The target was a bacterial EF-hand domain-containing protein.

Target sequence: MIDYTKFDVMFMDEVIASVDLKPEGSDKPYVINYIKGFNKQFSPDSEGYITKEELERWLKWRVFPSTRVNAKELLAKLGLNNYNRWAIVRKTHGVMADDEIWIRFKGETLKHRDVTLRKYLYYPEEA

Starting minibinder: MKIDKEKKTVEVEIKGYKVKFKYDPEQDLLFILPYDEKTGISPDVLLDDEELNKAANEVLKEFQ

Here is the predicted structure of the unmutated complex.
């Protein structure tokens, strides 16, 4: 069963951060960065927590914007009739055309090849 | 369901969570607003898209 309250941030097939949206004992998201420097995803406090505002700002970068001119058509292709970033990212896995970062929810066995928008660029022999 | 036709917002309760929609007439589209009484996580983290779609269909009838 897939638990949408917990996910890994992926760079291709490597886990670069993990996120727990409902950690026991706190109402703040808990995060671990496995990568430092340029691919560091979050800025947690000394106990490992981020603000909900930081999480929402990060999520906003992983989905198409609500103001996109064809937003309603894109939502319909995802089976959605409302703009909801969590519902969108559950469908898209946060894949964007300009990088290799995506979201894998706990219990999913997906690989980058399964979610990328540019399969022919990254995996041309499978095309 | 709590409707504000001037602000084009509707608040509904789904599985004990308050969900607030805003209607944009230019796009003919509902948006979920973050529930933010202190930077709270949107309650849609805990609701699946089928439940949200059903609620959105009922809400859209108020703005036809």

All structures and effects on binding were computed rather than measured, with each outcome reflecting how a structure prediction model judged the interface.

## Trial 1: G40N

Gly40, in a binder loop, lay at the edge of contact with target Lys52. Replacing it with asparagine left predicted binding essentially unchanged, and the starting design remained the running best. Asn40 grazed target Asp27, Lys28 and Lys52, probably too lightly for its amide to contribute.

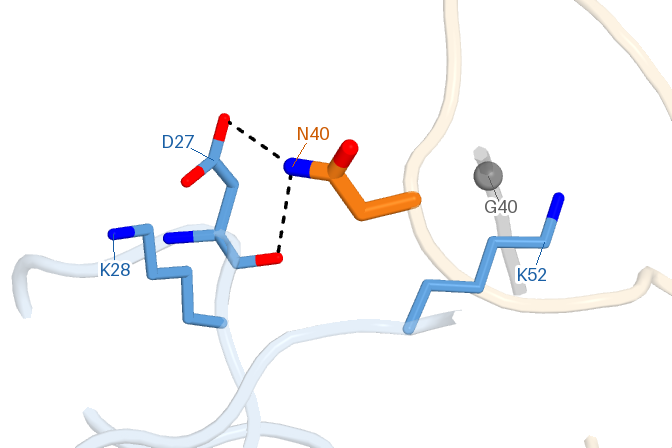
G40N with target Asp27, Lys28 and Lys52, showing the old residue in gray, the new one in orange and target residues in blue. Each close-up shows one of several predicted models, with close polar atoms joined by dashes; the description keeps to bonds found in a majority of the models.

## Trial 2: L52F

Phenylalanine replaced Leu52 in the binder's helix, where leucine had brushed target Asn81, Asn82 and Asn84. The modelled interface was about as good as before, and the replacement was not kept. Phe52 made the same faint contacts. Elsewhere, binder Glu37 gained a backbone hydrogen bond to target Lys52 and binder Ile41 settled against target Leu21, without evident benefit.

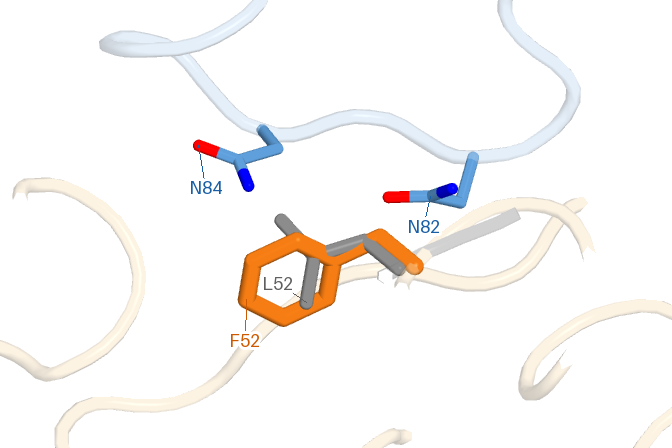
L52F beside target Asn82 and Asn84.

## Trial 3: A56H

Ala56 of the binder's helix, whose methyl group rested on target Asn82, became histidine. Predicted affinity decreased sharply, and alanine stayed. The binder could no longer be placed reliably on the target. An imidazole ring probably needed more room than was available between the helix and that target residue.

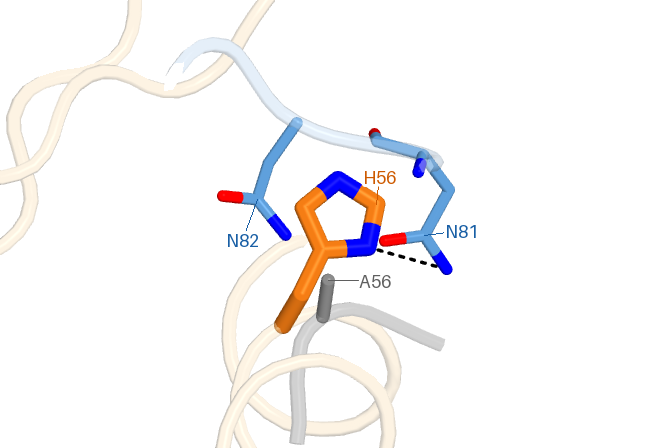
A56H with target Asn81 and Asn82.

## Trial 4: I41Y

Binder loop residue Ile41, in marginal contact with target Leu21 and Lys52, was replaced by tyrosine. The change was computed to be neutral and was set aside. Tyr41 lay against target Leu21 and hydrogen-bonded to its backbone. The cost of ordering a loop and stripping water from the hydroxyl may have offset these gains.

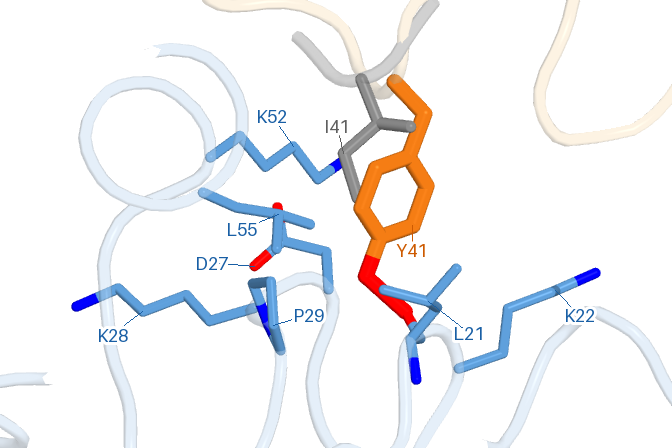
I41Y among target residues including Leu21, Lys22 and Lys52.

## Trial 5: I32L

Ile32, on the binder's fourth strand, shared a main-chain hydrogen bond with target Tyr83 and leaned on target Asn84. With leucine in its place, predicted binding was improved, and this design became the running best. Leu32 kept the same contacts, so they did not explain the gain. Moving the side-chain branch away from the backbone may have eased the fit.

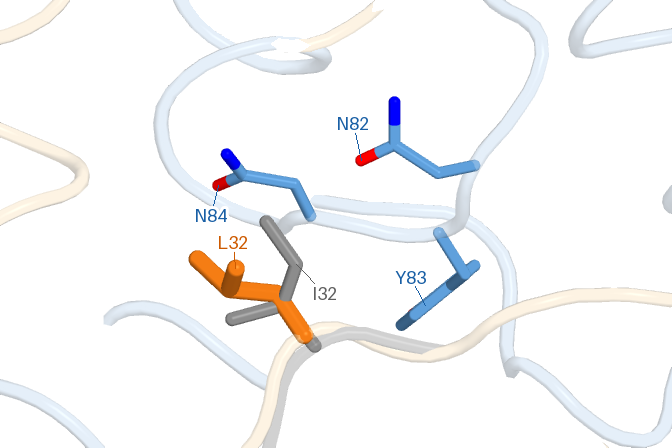
I32L alongside target Asn82, Tyr83 and Asn84.

## Trial 6: P34M

Methionine was substituted for Pro34, a binder loop residue that only just reached target Glu56. The variant was expected to be a weaker binder than the running best and was dropped. Met34 made fuller contact with that glutamate, but a nonpolar side chain offers little to a carboxylate. Losing proline's rigidity may also have loosened the loop.

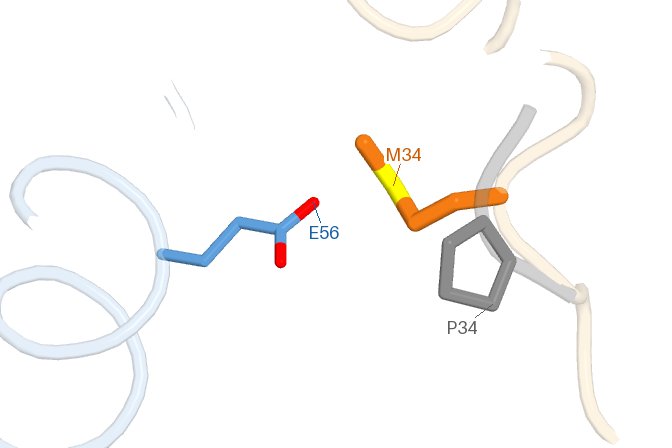
P34M next to target Glu56.

## Trial 7: V45W

Val45, in a binder loop, nestled against target Leu21 and Trp86 before being exchanged for tryptophan. The modelled interface deteriorated, so valine was retained. Trp45 kept those partners and also reached target Lys52 and Leu55, while binder Leu46 met target Lys22. However, binder Asp49 moved onto target Ala87, losing its contact with Leu80 and its salt bridge to Lys91. The large ring may have displaced the start of the helix.

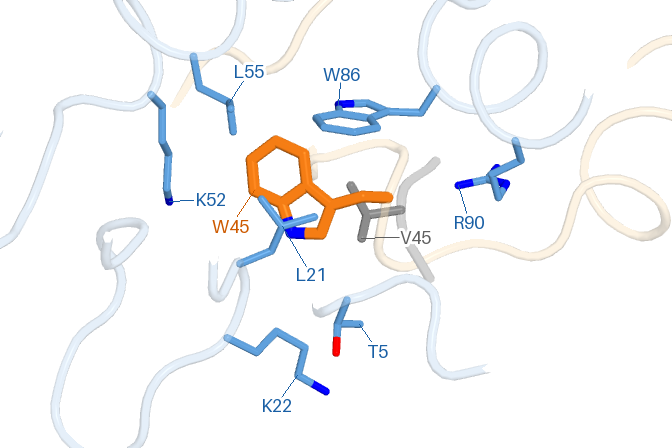
V45W surrounded by target residues including Leu21, Lys52, Leu55 and Trp86.

## Trial 8: L29I

Leu29 on the binder's fourth strand, in hydrophobic contact with target Leu75, was changed to isoleucine. Predicted binding was reduced, and the running best stood. Ile29 sat against target Ala71 and Lys72 instead of Leu75, and binder Asp28 lost its backbone hydrogen bond to Lys72. Branching nearer the backbone apparently shortened the side chain's reach and disturbed its neighbor.

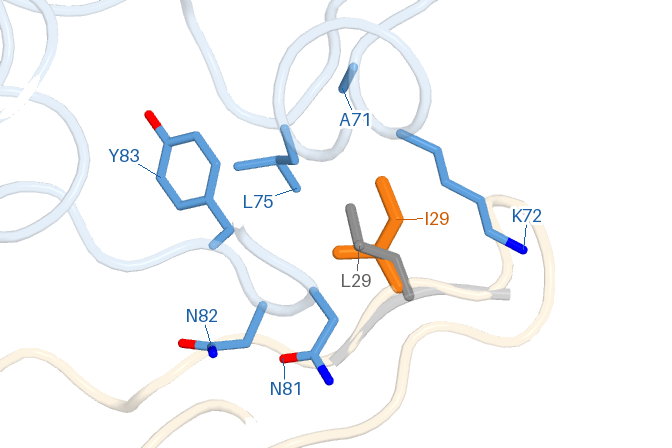
L29I near target Ala71, Lys72 and Leu75.

## Trial 9: D44Q

This trial put glutamine at binder Asp44, a loop residue that touched target Asn84 and hydrogen-bonded through its backbone to target Arg90. The replacement was computed to be unfavorable and was not carried forward. Gln44 preserved those interactions and added contact with target Trp86, so the contacts alone did not account for the result. Removing a negative charge near the arginine was one possible cause.

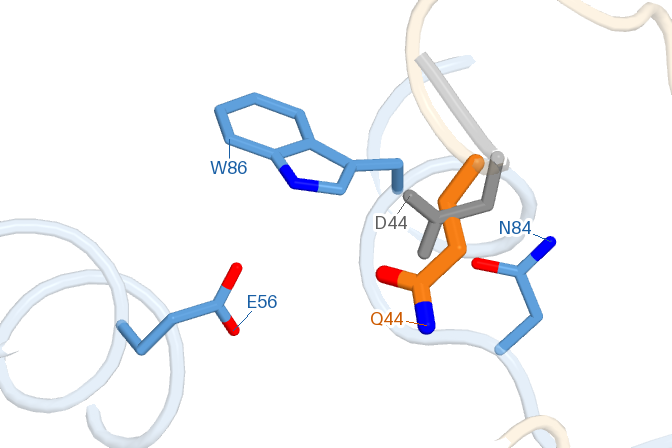
D44Q with target Glu56, Asn84 and Trp86.

## Trial 10: L47R

Arginine replaced Leu47, a binder loop residue whose backbone hydrogen-bonded to target Arg90. Predicted binding was greatly reduced, and the variant was discarded. No dependable bound arrangement emerged. A positive charge so near the target's arginine could have been repelled, and the leucine may also have been supporting the loop's shape.

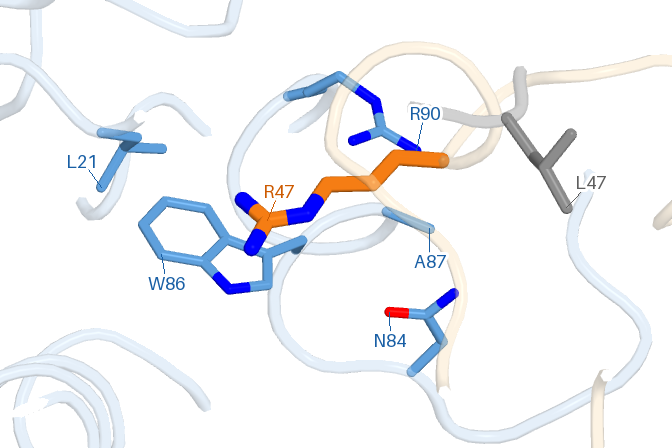
L47R laid onto the earlier design's pose, with target Leu21, Asn84, Trp86, Ala87 and Arg90.

## Trial 11: F21D

Phe21, on the binder's third strand, lay against target Asn82 and was replaced by aspartate. This design was expected to be a far weaker binder, so phenylalanine stayed. The variant's position on the target was uncertain. Trading a broad ring for a short, charged group probably removed the surface that supported the target's asparagine, and may have destabilized the binder's own fold.

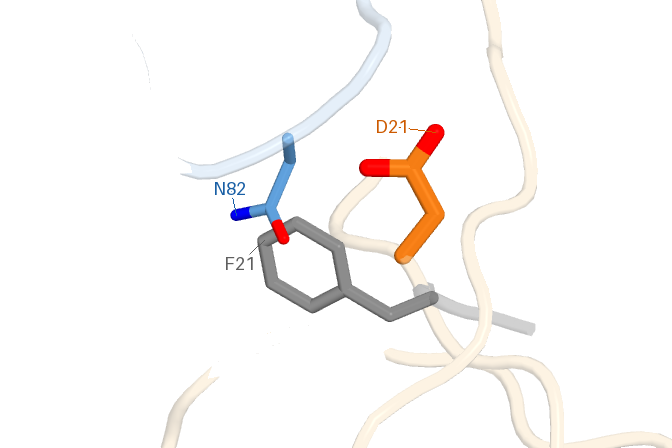
F21D beside target Asn82.

## Trial 12: A56Y

Tyrosine was tried at binder Ala56, where the helix met target Asn82. The modelled interface deteriorated severely, leaving the running best as it was. As with histidine, the prediction gave no trustworthy placement of the binder. Together, the two replacements suggested that this position had no room for a ring.

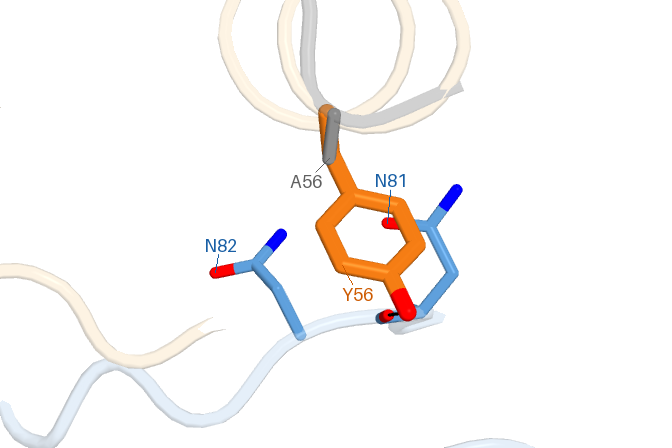
A56Y next to target Asn81 and Asn82.

## Trial 13: L52F

Phenylalanine again replaced the binder's helical Leu52, now in the design carrying I32L, where the leucine still only skimmed target Asn81, Asn82 and Asn84. Predicted affinity increased, making I32L+L52F the running best. Phe52 touched those asparagines just as lightly, so the contacts offered no explanation. Since the same replacement had been neutral alongside Ile32, the ring may have fitted better within a binder that had leucine there.

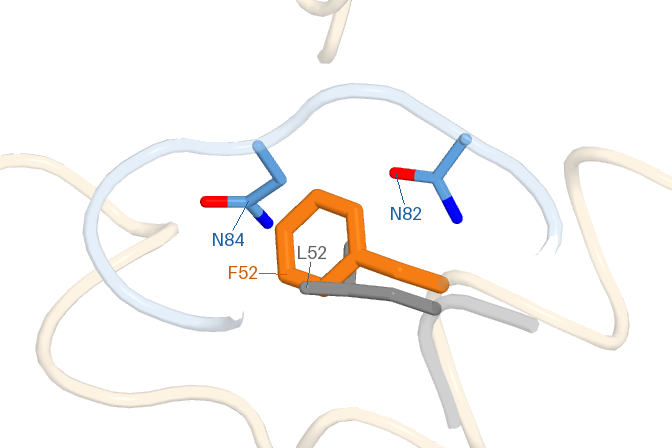
L52F with target Asn82 and Asn84.

## Trial 14: L30Q

Leu30 on the binder's fourth strand, joined to target Tyr83 by a hydrogen bond between their backbones, became glutamine. The replacement was computed to be strongly unfavorable and was rejected. The binder no longer docked in a well-defined way. Although glutamine can make the same backbone bond, the nonpolar leucine was probably needed to hold the strand in position.

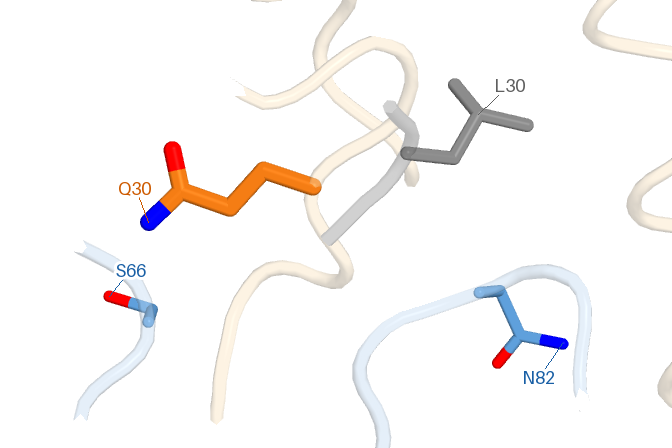
L30Q overlaid on the earlier design's pose, with target Ser66 and Asn82.

## Trial 15: N53D

Aspartate replaced Asn53 in the binder's helix. The asparagine had hydrogen-bonded to target Asn82 and to the backbones of target Gly79 and Asn81, while also resting on Asn81 and bonding to it through its own backbone. Predicted affinity decreased steeply, and asparagine was kept. The variant had no reliable binding mode. Aspartate has nearly the same shape but cannot donate side-chain hydrogen bonds, so it probably set a negative charge against the target's backbone carbonyls.

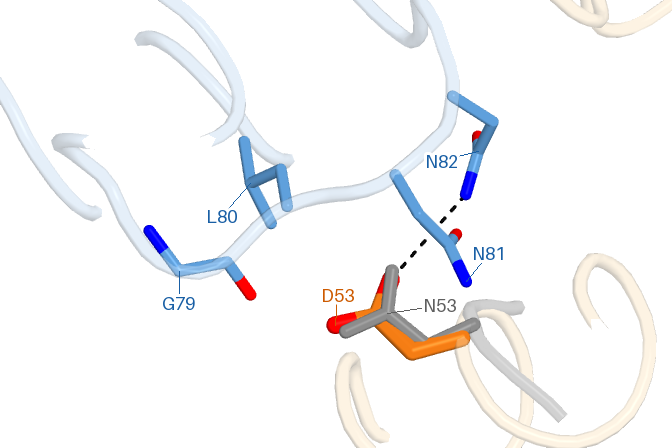
N53D with target Gly79, Leu80, Asn81 and Asn82.

## Trial 16: S42D

Ser42, a binder loop residue with no consistent target partner, was changed to aspartate. Predicted binding was greatly improved, and the replacement joined I32L+L52F in the running best. Asp42 formed a salt bridge with target Lys52. That charge pair likely outweighed the losses elsewhere: binder Ile41 left target Leu21, binder Asp49 left target Leu80, and binder Leu47 gave up its backbone hydrogen bond to target Arg90.

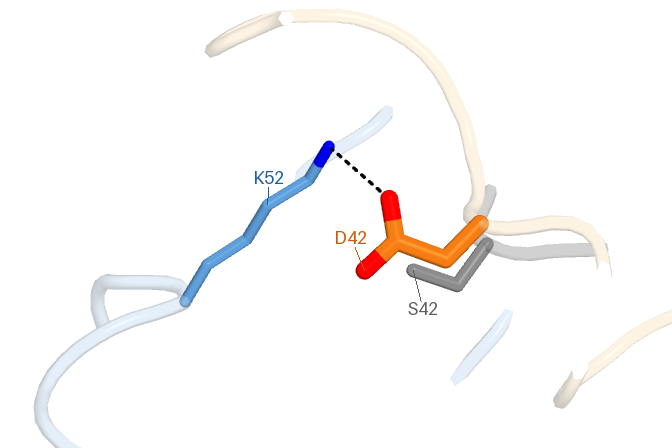
S42D beside target Lys52.

## Trial 17: L46A

Binder loop residue Leu46, in glancing contact with target Lys22, was shortened to alanine. The variant was expected to be a weaker binder and was not kept. Ala46 had no lasting contact with the target, although binder Asp44 now touched target Trp86 and binder Asp49 regained target Leu80. The leucine may have helped shape the loop more than its light contact suggested.

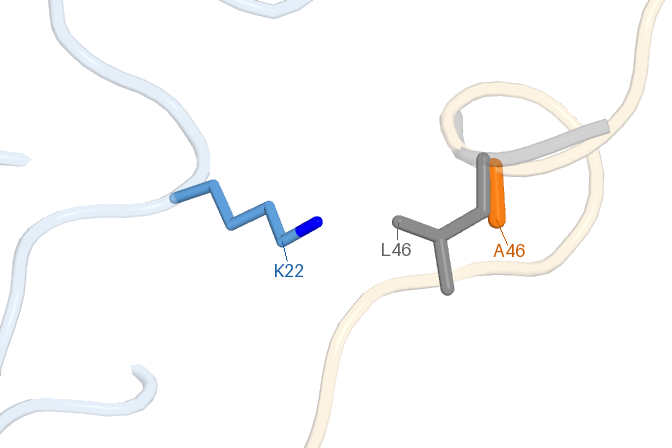
L46A near target Lys22.

## The final design

The overall best was the design from trial 16, I32L+S42D+L52F. Its interface was modelled with confidence, and its predicted binding was greatly improved over the start.

Final sequence: MKIDKEKKTVEVEIKGYKVKFKYDPEQDLLFLLPYDEKTGIDPDVLLDDEEFNKAANEVLKEFQ

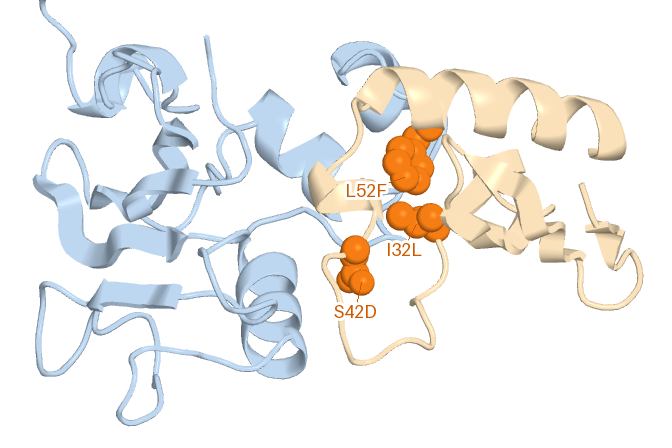
The final complex, with the target in pale blue, the binder in pale orange and the side chains changed by I32L+S42D+L52F as orange spheres.

## What the predictions favored

The predictions favored a close fit around the target loop from Gly79 to Asn84. On the binder, this called for a hydrogen-bond-donating amide at Asn53, a small side chain at Ala56 and a large nonpolar one at Phe21. The fourth strand paired with the backbone of target Tyr83 through binder Leu30 and Leu32, with Phe31 against that tyrosine. Nearby, binder Asp28 formed a salt bridge to target Lys72, and binder Leu29 reached target Leu75. Leucine was preferred to isoleucine at binder positions 29 and 32, and phenylalanine at 52 helped only once Leu32 was present.

The predictions also favored acidic binder residues facing the target's basic ones. Asp42 opposite target Lys52 gave the largest computed gain, aspartate was preferred to glutamine at binder position 44, and binder Asp49 ended up paired with target Arg90. Among these acids, moderately sized nonpolar residues suited the binder's loop: Val45 against target Leu21 and Trp86, followed by binder Leu46 and Leu47.

The binder changes most strongly disfavored were rings at 56, aspartate at 21 or 53, glutamine at 30 and arginine at 47. Added contact alone was a poor guide, since binder Met34, Gln44 and Trp45 each touched more of the target and each reduced predicted binding.